# Shaping a minibinder against a DUF4123 domain-containing protein

The surface this binder covers on its target, a DUF4123 domain-containing protein, combines exposed strand edges, a hydrophobic patch and helices bearing charged side chains. The binder has 79 residues. Every structure and binding outcome here comes from computation rather than experiment.

Target sequence: MPSEIKYRLAQLRTATPQLRLYALVDGFHYHQHHEQALEESPSVRGLFIGTVDEHLAPSGPWLLDAESAPFDLVSHAALLETRVASVSWIITTMELDALAHALQSRMQMELPDGRLALLRLWDPRALASAARDFDETQRRYLFEGITEWLLLREGRRVRIGRHDAQDH

Starting binder: MIMRLEIEEDDDSVKVTIHFPDGTKITGFGERDDDDDPNELIAIATVRNRDGRIAEHTIRATERPDGSYIVDINRIDER

Predicted starting complex, target first:
């Protein structure tokens, strides 16, 4: 876990102790760089598993509970983040399954003929673009229930939603 | 309930629209490049942010073998 992320979680927990930390990881880049496939466990969810895209799950988005997942998985995600735009970090009160379902729903699009499509929110570059330029209601839809979403962009830590600390 | 994706083609011209549940949308216009990737559509969307400033985004829609799409939206002016 990057020290900046650990420090930020601790800061936010002074006001909201029940906040949890997750890593959203691109499975294709993870396998490419570590020659290991991510697998489901009590602390790890493949976001394509249980969907029509299950056959692509190894190369899809994976959600890791950063505090309960095996140390080597979290360390490999942190290392991968420094090499390619493939990892982001989510701070939220949602439990793992609730966050997984929320992300699955928000990535999904439907065509007029009933076919499905996916918005690649697990690409940190696309995530940063959405946070910067989408209108307020579009951002609220995508980021609802997420206290802070953090990504690394050109060597700098970007925080999404820091001024969106709206009381509920 | 969820977002909707609309793709309209006429010869080489492409229009890609992403509809959000609240009724707002992002629309891009582009062309299909027959020589590069036949499964990929690239459209340019002009997004007017809250400050009234205009930012261009690439909408890349890649068709997968089962006929579904993966869509990327990325800001262009990171040159």
């Amino acid at each position: 876990m990057p020290s900046e992320i650990k420090y930020r979680l601790a800061q936010l927990r002074t006001a909201t102790p029940q906040l949890r930390l997750y890593a959203l990881v691109d499975g294709f880049h993870y396998h490419q760089h570590h020659e290991q496939a991510l697998e489901e466990s009590p602390s790890v969810r493949g976001l394509f598993i249980g969907t029509v895209d299950e056959h692509l799950a190894p190369s899809g988005p994976w959600l890791l509970d950063a505090e309960s997942a095996p140390f080597d998985l979290v360390s490999h995600a942190a290392l991968l983040e420094t090499r390619v735009a493939s990892v982001s970090w989510i701070i939220t009160t949602m439990e793992l399954d609730a966050l997984a379902h929320a992300l699955q729903s928000r990535m999904q699009m439907e065509l007029p003929d009933g076919r499905l499509a996916l918005l690649r929110l697990w690409d940190p570059r696309a995530l940063a673009s959405a946070a910067r330029d989408f209108d307020e209601t579009q951002r609220r839809y995508l980021f609802e229930g997420i206290t802070e979403w953090l990504l690394l962009r050109e060597g700098r830590r970007v925080r999404i939603g820091r001024h969106d600390a709206q009381d509920h | 309930m969820i977002m909707r994706l609309e793709i309209e083609e006429d010869d080489d011209s492409v229009k890609v629209t992403i509809h959000f549940p609240d009724g707002t949308k992002i629309t891009g216009f582009g062309e299909r490049d027959d020589d590069d990737d036949p499964n990929e559509l690239i459209a340019i969307a002009t997004v007017r942010n809250r400050d009234g400033r205009i930012a261009e985004h690439t909408i890349r829609a890649t068709e997968r073998p089962d006929g579904s799409y993966i869509v990327d939206i990325n800001r262009i002016d990171e040159r």

Each variant is built from the current lead, initially the starting design, and compared with it. Changes carry forward only when a variant becomes the lead.

## Strand edges and the hydrophobic patch

Predicted binding with H57Y+G67Q holds. Binder Tyr57 keeps the histidine's hydrogen bond to target Asp133 and adds one to the backbone of Ser129. Binder Gln67 retains a backbone bond to target Arg115 and now rests against it. Losses along the binder's sixth strand may offset these gains.

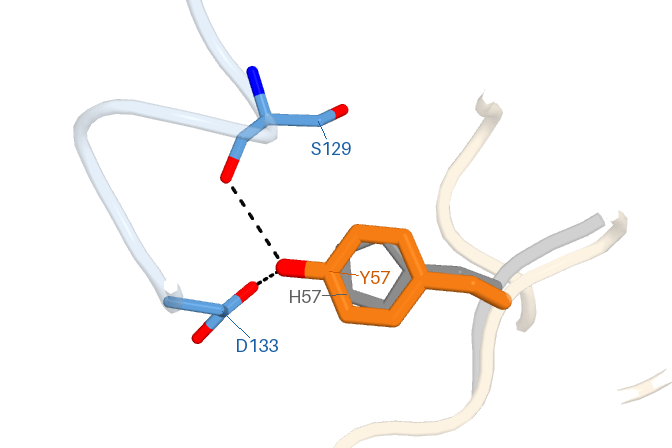
H57Y beside target Ser129 and Asp133, with the old side chain gray, the new one orange and target residues blue. Each close-up shows one of several predicted models, with close polar atoms joined by dashes; the description keeps to bonds found in a majority of the models.

The R4H+F20H variant is predicted to be a far weaker binder, and cannot be placed reliably on the target. Binder Arg4 only grazes the target, whereas Phe20 nestles among target Phe134, Gln138, Tyr141 and Leu142. A smaller, more polar histidine plausibly suits that patch poorly, although neither change is tested alone.

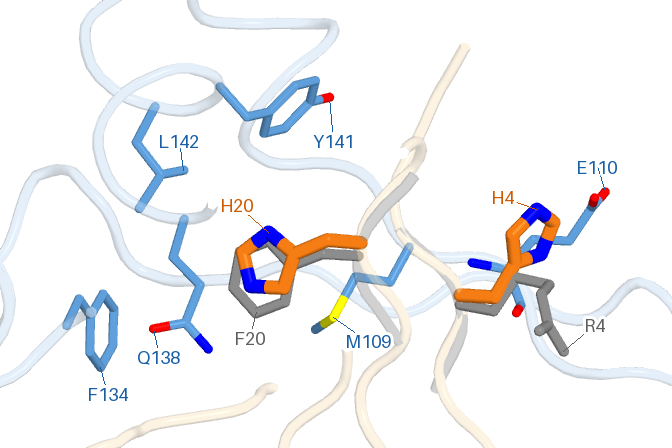
R4H+F20H with target Met109, Glu110, Phe134, Gln138, Tyr141 and Leu142.

In silico, L5I+I26R should lower affinity sharply, and no dependable binding geometry emerges. In the lead, binder Leu5 contacts target Met109, Leu111 and Ala117 while pairing with the Glu110 backbone; binder Ile26 meets target Phe134. Isoleucine's branching near the backbone could disturb the first site, and arginine's charge the second.

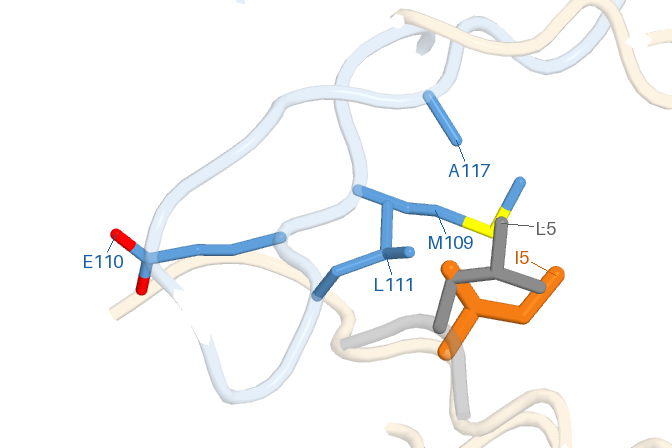
L5I with target Met109, Glu110, Leu111 and Ala117.

When P21I+I70M is introduced, the modelled complex is weaker. Binder Ile21 touches target Tyr141 as proline does, and binder Met70 adds target Leu118 to its contacts with Arg120 and Trp122. However, binder Phe20 loses target Tyr141 and Leu142, and binder Met3 loses target Leu119. Looser hydrophobic packing may explain the decline.

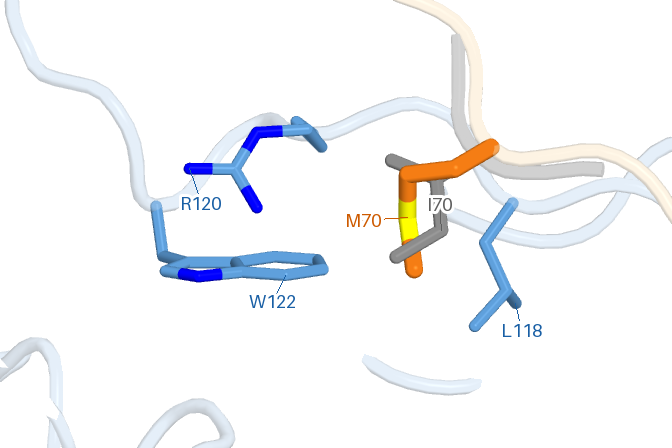
I70M with target Leu118, Arg120 and Trp122.

Computed binding with I26L+I70V stays about level. Binder Leu26 preserves the aliphatic contact with target Phe134. The shorter binder Val70 keeps target Arg120 but no longer reaches Trp122, suggesting that the tryptophan contact is dispensable.

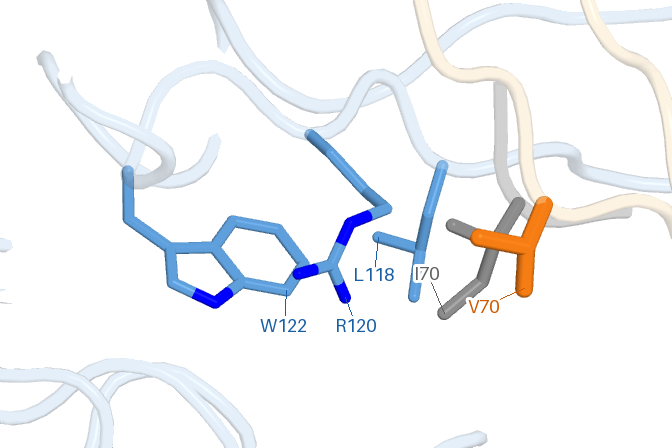
I70V with target Leu118, Arg120 and Trp122.

## The charged rim and the patch beside it

The E78D variant is expected to bind neither more strongly nor more weakly. Binder Glu78 forms salt bridges with target Arg132 and Arg153, while the shorter aspartate merely brushes Arg132. It also leaves the like-charged target Glu154, which may compensate.

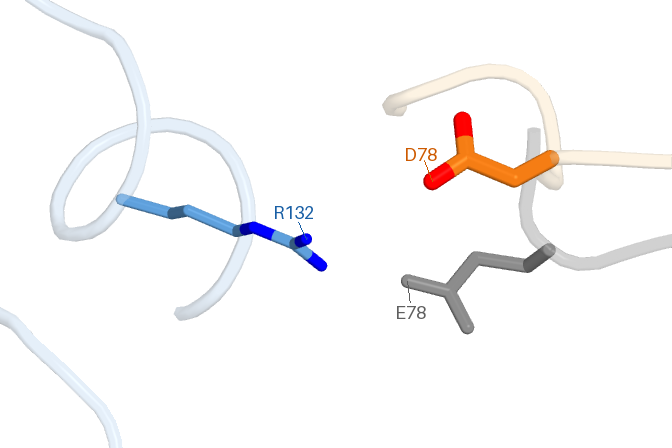
E78D near target Arg132, with the old binder laid onto the new pose.

In silico, F20E+G67A should greatly reduce affinity, and the complex has no convincing arrangement. Glutamate would put a charge where binder Phe20 meets the target's aromatic rings. Binder position 67 has already accepted glutamine in another pairing, so suspicion falls on the lost phenylalanine, without isolating it.

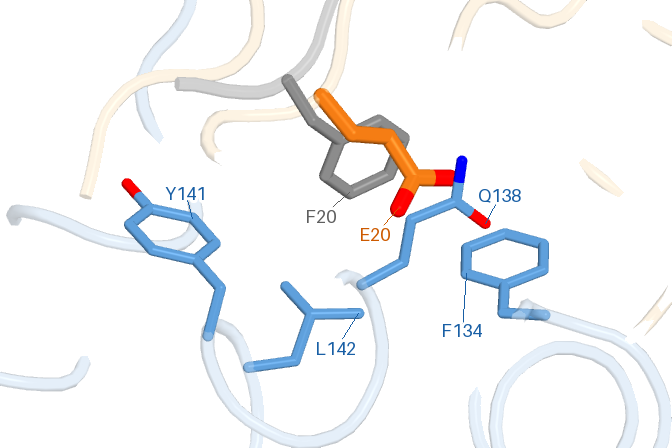
F20E laid onto the earlier design's pose, with target Phe134, Gln138, Tyr141 and Leu142.

With D66L+S68H introduced, the predicted complex is about as tight. Binder Leu66 removes a negative charge near target Asp53, and binder His68 hydrogen-bonds to that aspartate and touches target Val52. In a possible trade, binder Arg64 loses its salt bridge to Asp53, and binder Tyr69 its backbone bond to target Leu116.

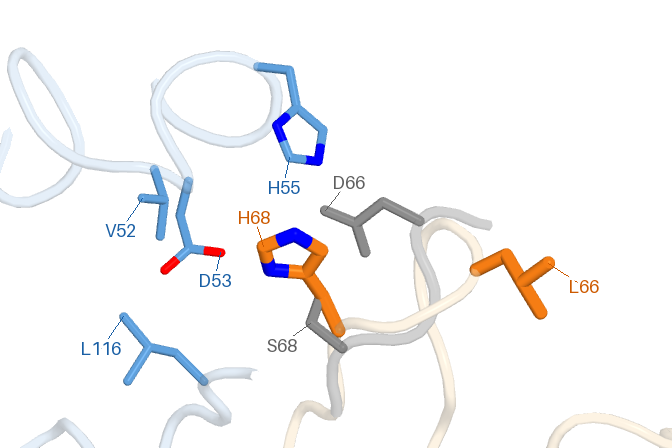
D66L+S68H with target Val52, Asp53, His55 and Leu116.

Modelled binding with N74R+R75Y holds. Binder Arg74 exchanges a hydrogen bond to the target Ala126 backbone for packing against Ala126 and the like-charged Arg125. Binder Tyr75 gives up a salt bridge with target Asp133 but lies against Ser129, Arg132 and Arg153. Broader packing may balance the lost polar contacts.

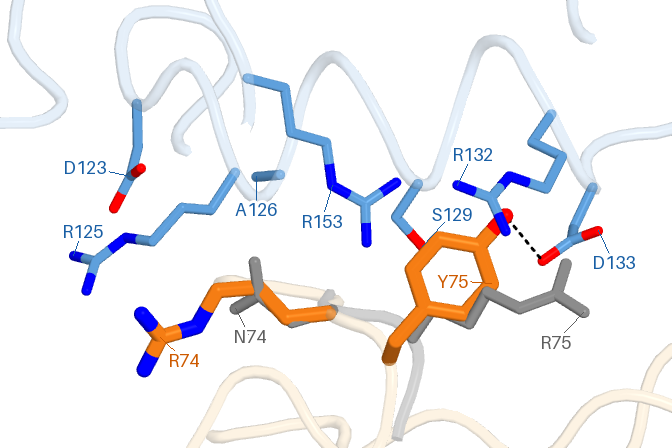
N74R+R75Y with target Arg125, Ala126, Ser129, Arg132, Asp133 and Arg153.

The I26F+H57Y variant is computed to be much the weaker binder. Binder Phe26 still meets target Phe134, and Tyr57 still bonds to target Asp133, but binder Ile73, Asn74 and Arg75 each lose an interaction. Because H57Y is tolerated alongside G67Q, crowding by Phe26 is a reasonable inference. That earlier variant shares the Ile73 and Asn74 losses, however, so the contacts explain the drop only partly.

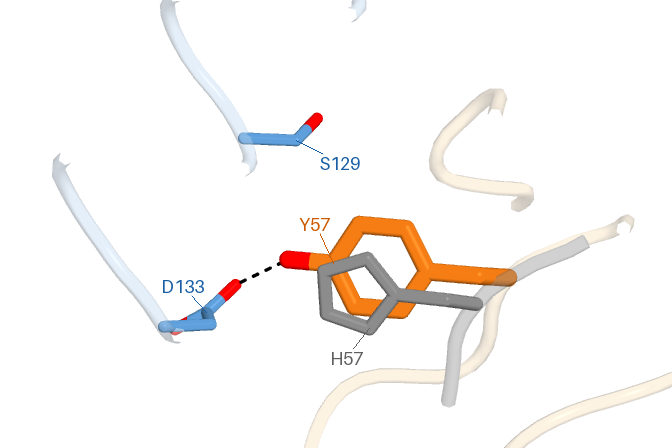
H57Y with target Ser129 and Asp133.

## Along the binder's sixth strand

In silico, S68N should raise affinity. Binder Ser68 scarcely reaches target Leu116, whereas asparagine rests against it and hydrogen-bonds to its backbone. The longer amide side chain probably helps secure the paired strands. Binder Asn49 also gains contact with target Asp133. This variant becomes the current lead.

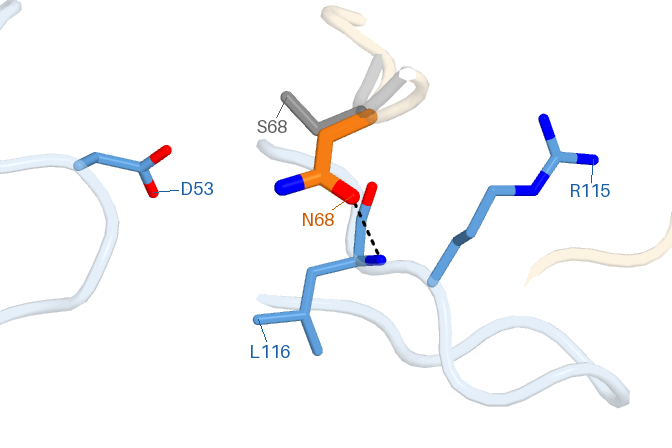
S68N with target Asp53, Arg115 and Leu116.

When N74I+R79Q is added, the modelled complex is tighter. Binder Ile74 gives up asparagine's hydrogen bond but lies against target Arg125 as well as Ala126, whose nonpolar portions may suit it. Binder position 79 remains peripheral. Elsewhere, binder Asn49 gains a hydrogen bond to target Asp133, and binder Glu78 a salt bridge to target Arg153. The changes cannot be credited separately, and both pass into the current lead.

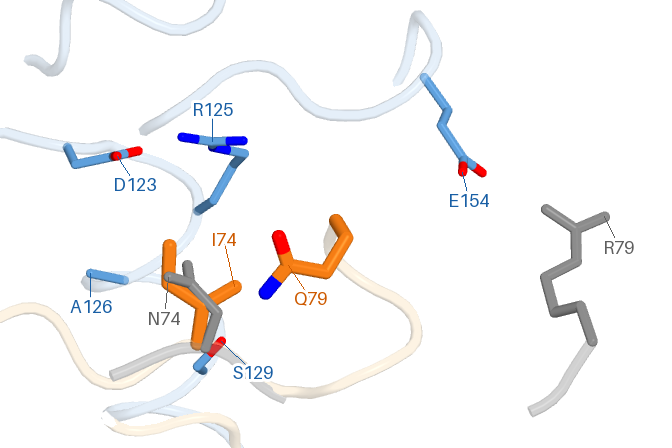
N74I+R79Q with target Asp123, Arg125, Ala126, Ser129 and Glu154.

Predicted binding with the reversion N68S holds. Binder Ser68 loses the hydrogen bond to target Leu116, so the contacts do not explain this tolerance. Asparagine may matter less once Ile74 and Gln79 are present. The lead keeps Asn68.

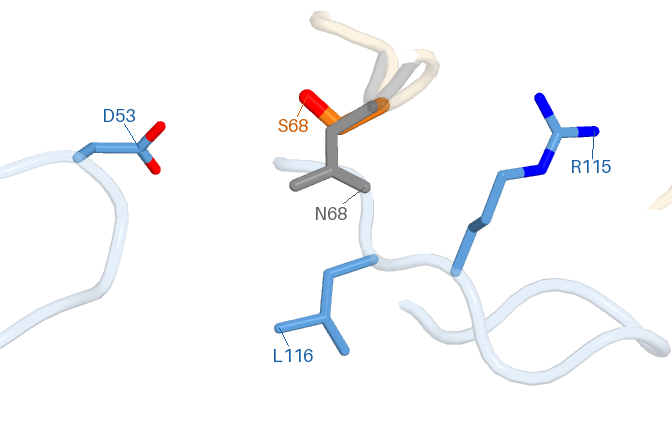
N68S with target Asp53, Arg115 and Leu116.

## Polar contacts and the binder's N-terminal loop

The T24S+H57N variant is predicted to be neither stronger nor weaker. Binder Ser24 keeps the hydrogen bond to target Gln138 but loses threonine's packing, and binder Asn57 bonds to target Asp133 as histidine does. Smaller polar groups appear sufficient here.

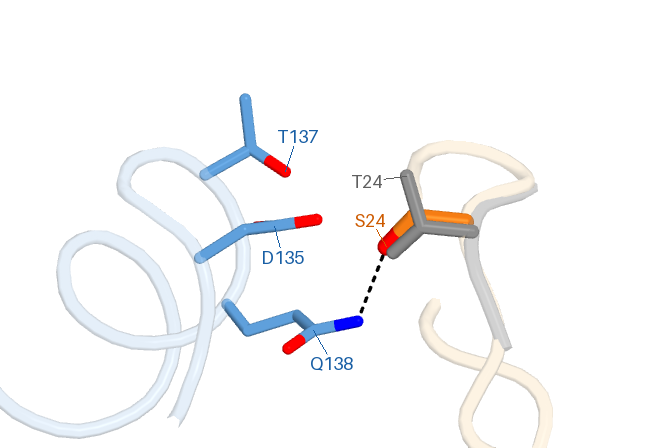
T24S with target Asp135, Thr137 and Gln138.

In silico, T24S+D72Q should leave affinity about the same. Binder Ser24 again bonds to target Gln138, while binder Asn49 loses its bond to target Asp133. Binder Gln72 lies against target Arg120 like the lead's aspartate, which forms no salt bridge in this background and so may not need its charge.

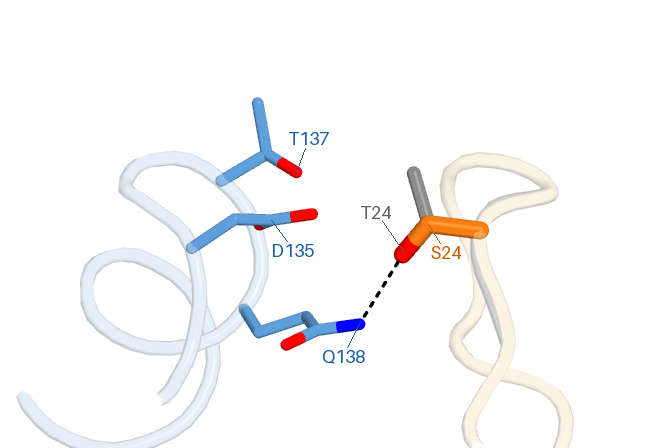
T24S beside target Asp135, Thr137 and Gln138.

When M3A+T24S is introduced, the computed complex is about as tight. Binder Ala3 loses methionine's packing against target Leu119 and Tyr141, but retains Met109 and the backbone pairing with Glu110. A new bond from its backbone to target Tyr141 may compensate. Binder Ser24 stays bonded to target Gln138.

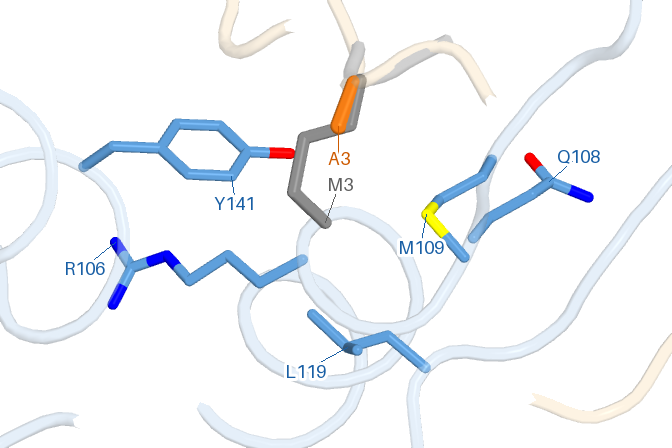
M3A with target Arg106, Gln108, Met109, Leu119 and Tyr141.

## The whole interface

The best design carries S68N+N74I+R79Q and is predicted to bind far better than the starting design, with a confidently modelled interface.

Final binder: MIMRLEIEEDDDSVKVTIHFPDGTKITGFGERDDDDDPNELIAIATVRNRDGRIAEHTIRATERPDGNYIVDIIRIDEQ

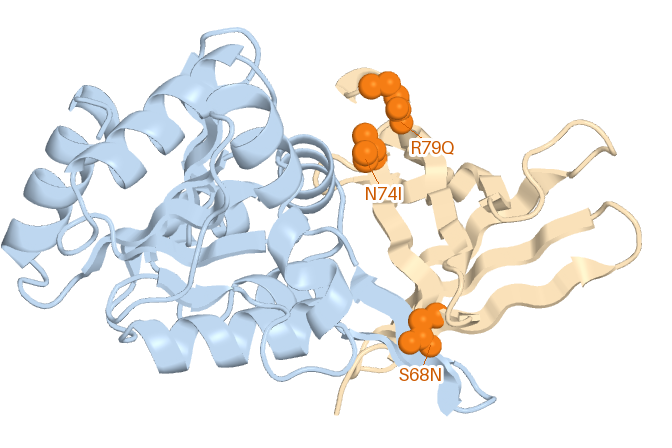
The final complex, with the target pale blue, the binder pale orange and side chains that differ from the start as orange spheres.

The predictions favor backbone pairing supported by hydrophobic packing. Binder Met3 and Leu5 pair with target Glu110, while binder Tyr69 and Val71 pair with target Leu116, Leu118 and Arg120. Against the patch around target Phe134, the favored binder keeps phenylalanine at 20 and a medium aliphatic residue at 26. Along its sixth strand, asparagine at 68 helps in at least one background, and isoleucine at 74 is favored together with glutamine at 79.

Binder positions 24 and 57 accept alternative hydrogen-bonding side chains, and position 3 accepts alanine. The predictions advise against polar or charged residues at binder position 20, arginine or phenylalanine at 26, and the combination P21I+I70M. Each warning rests on paired changes, but together they favor leaving the packing over the target's hydrophobic patch undisturbed.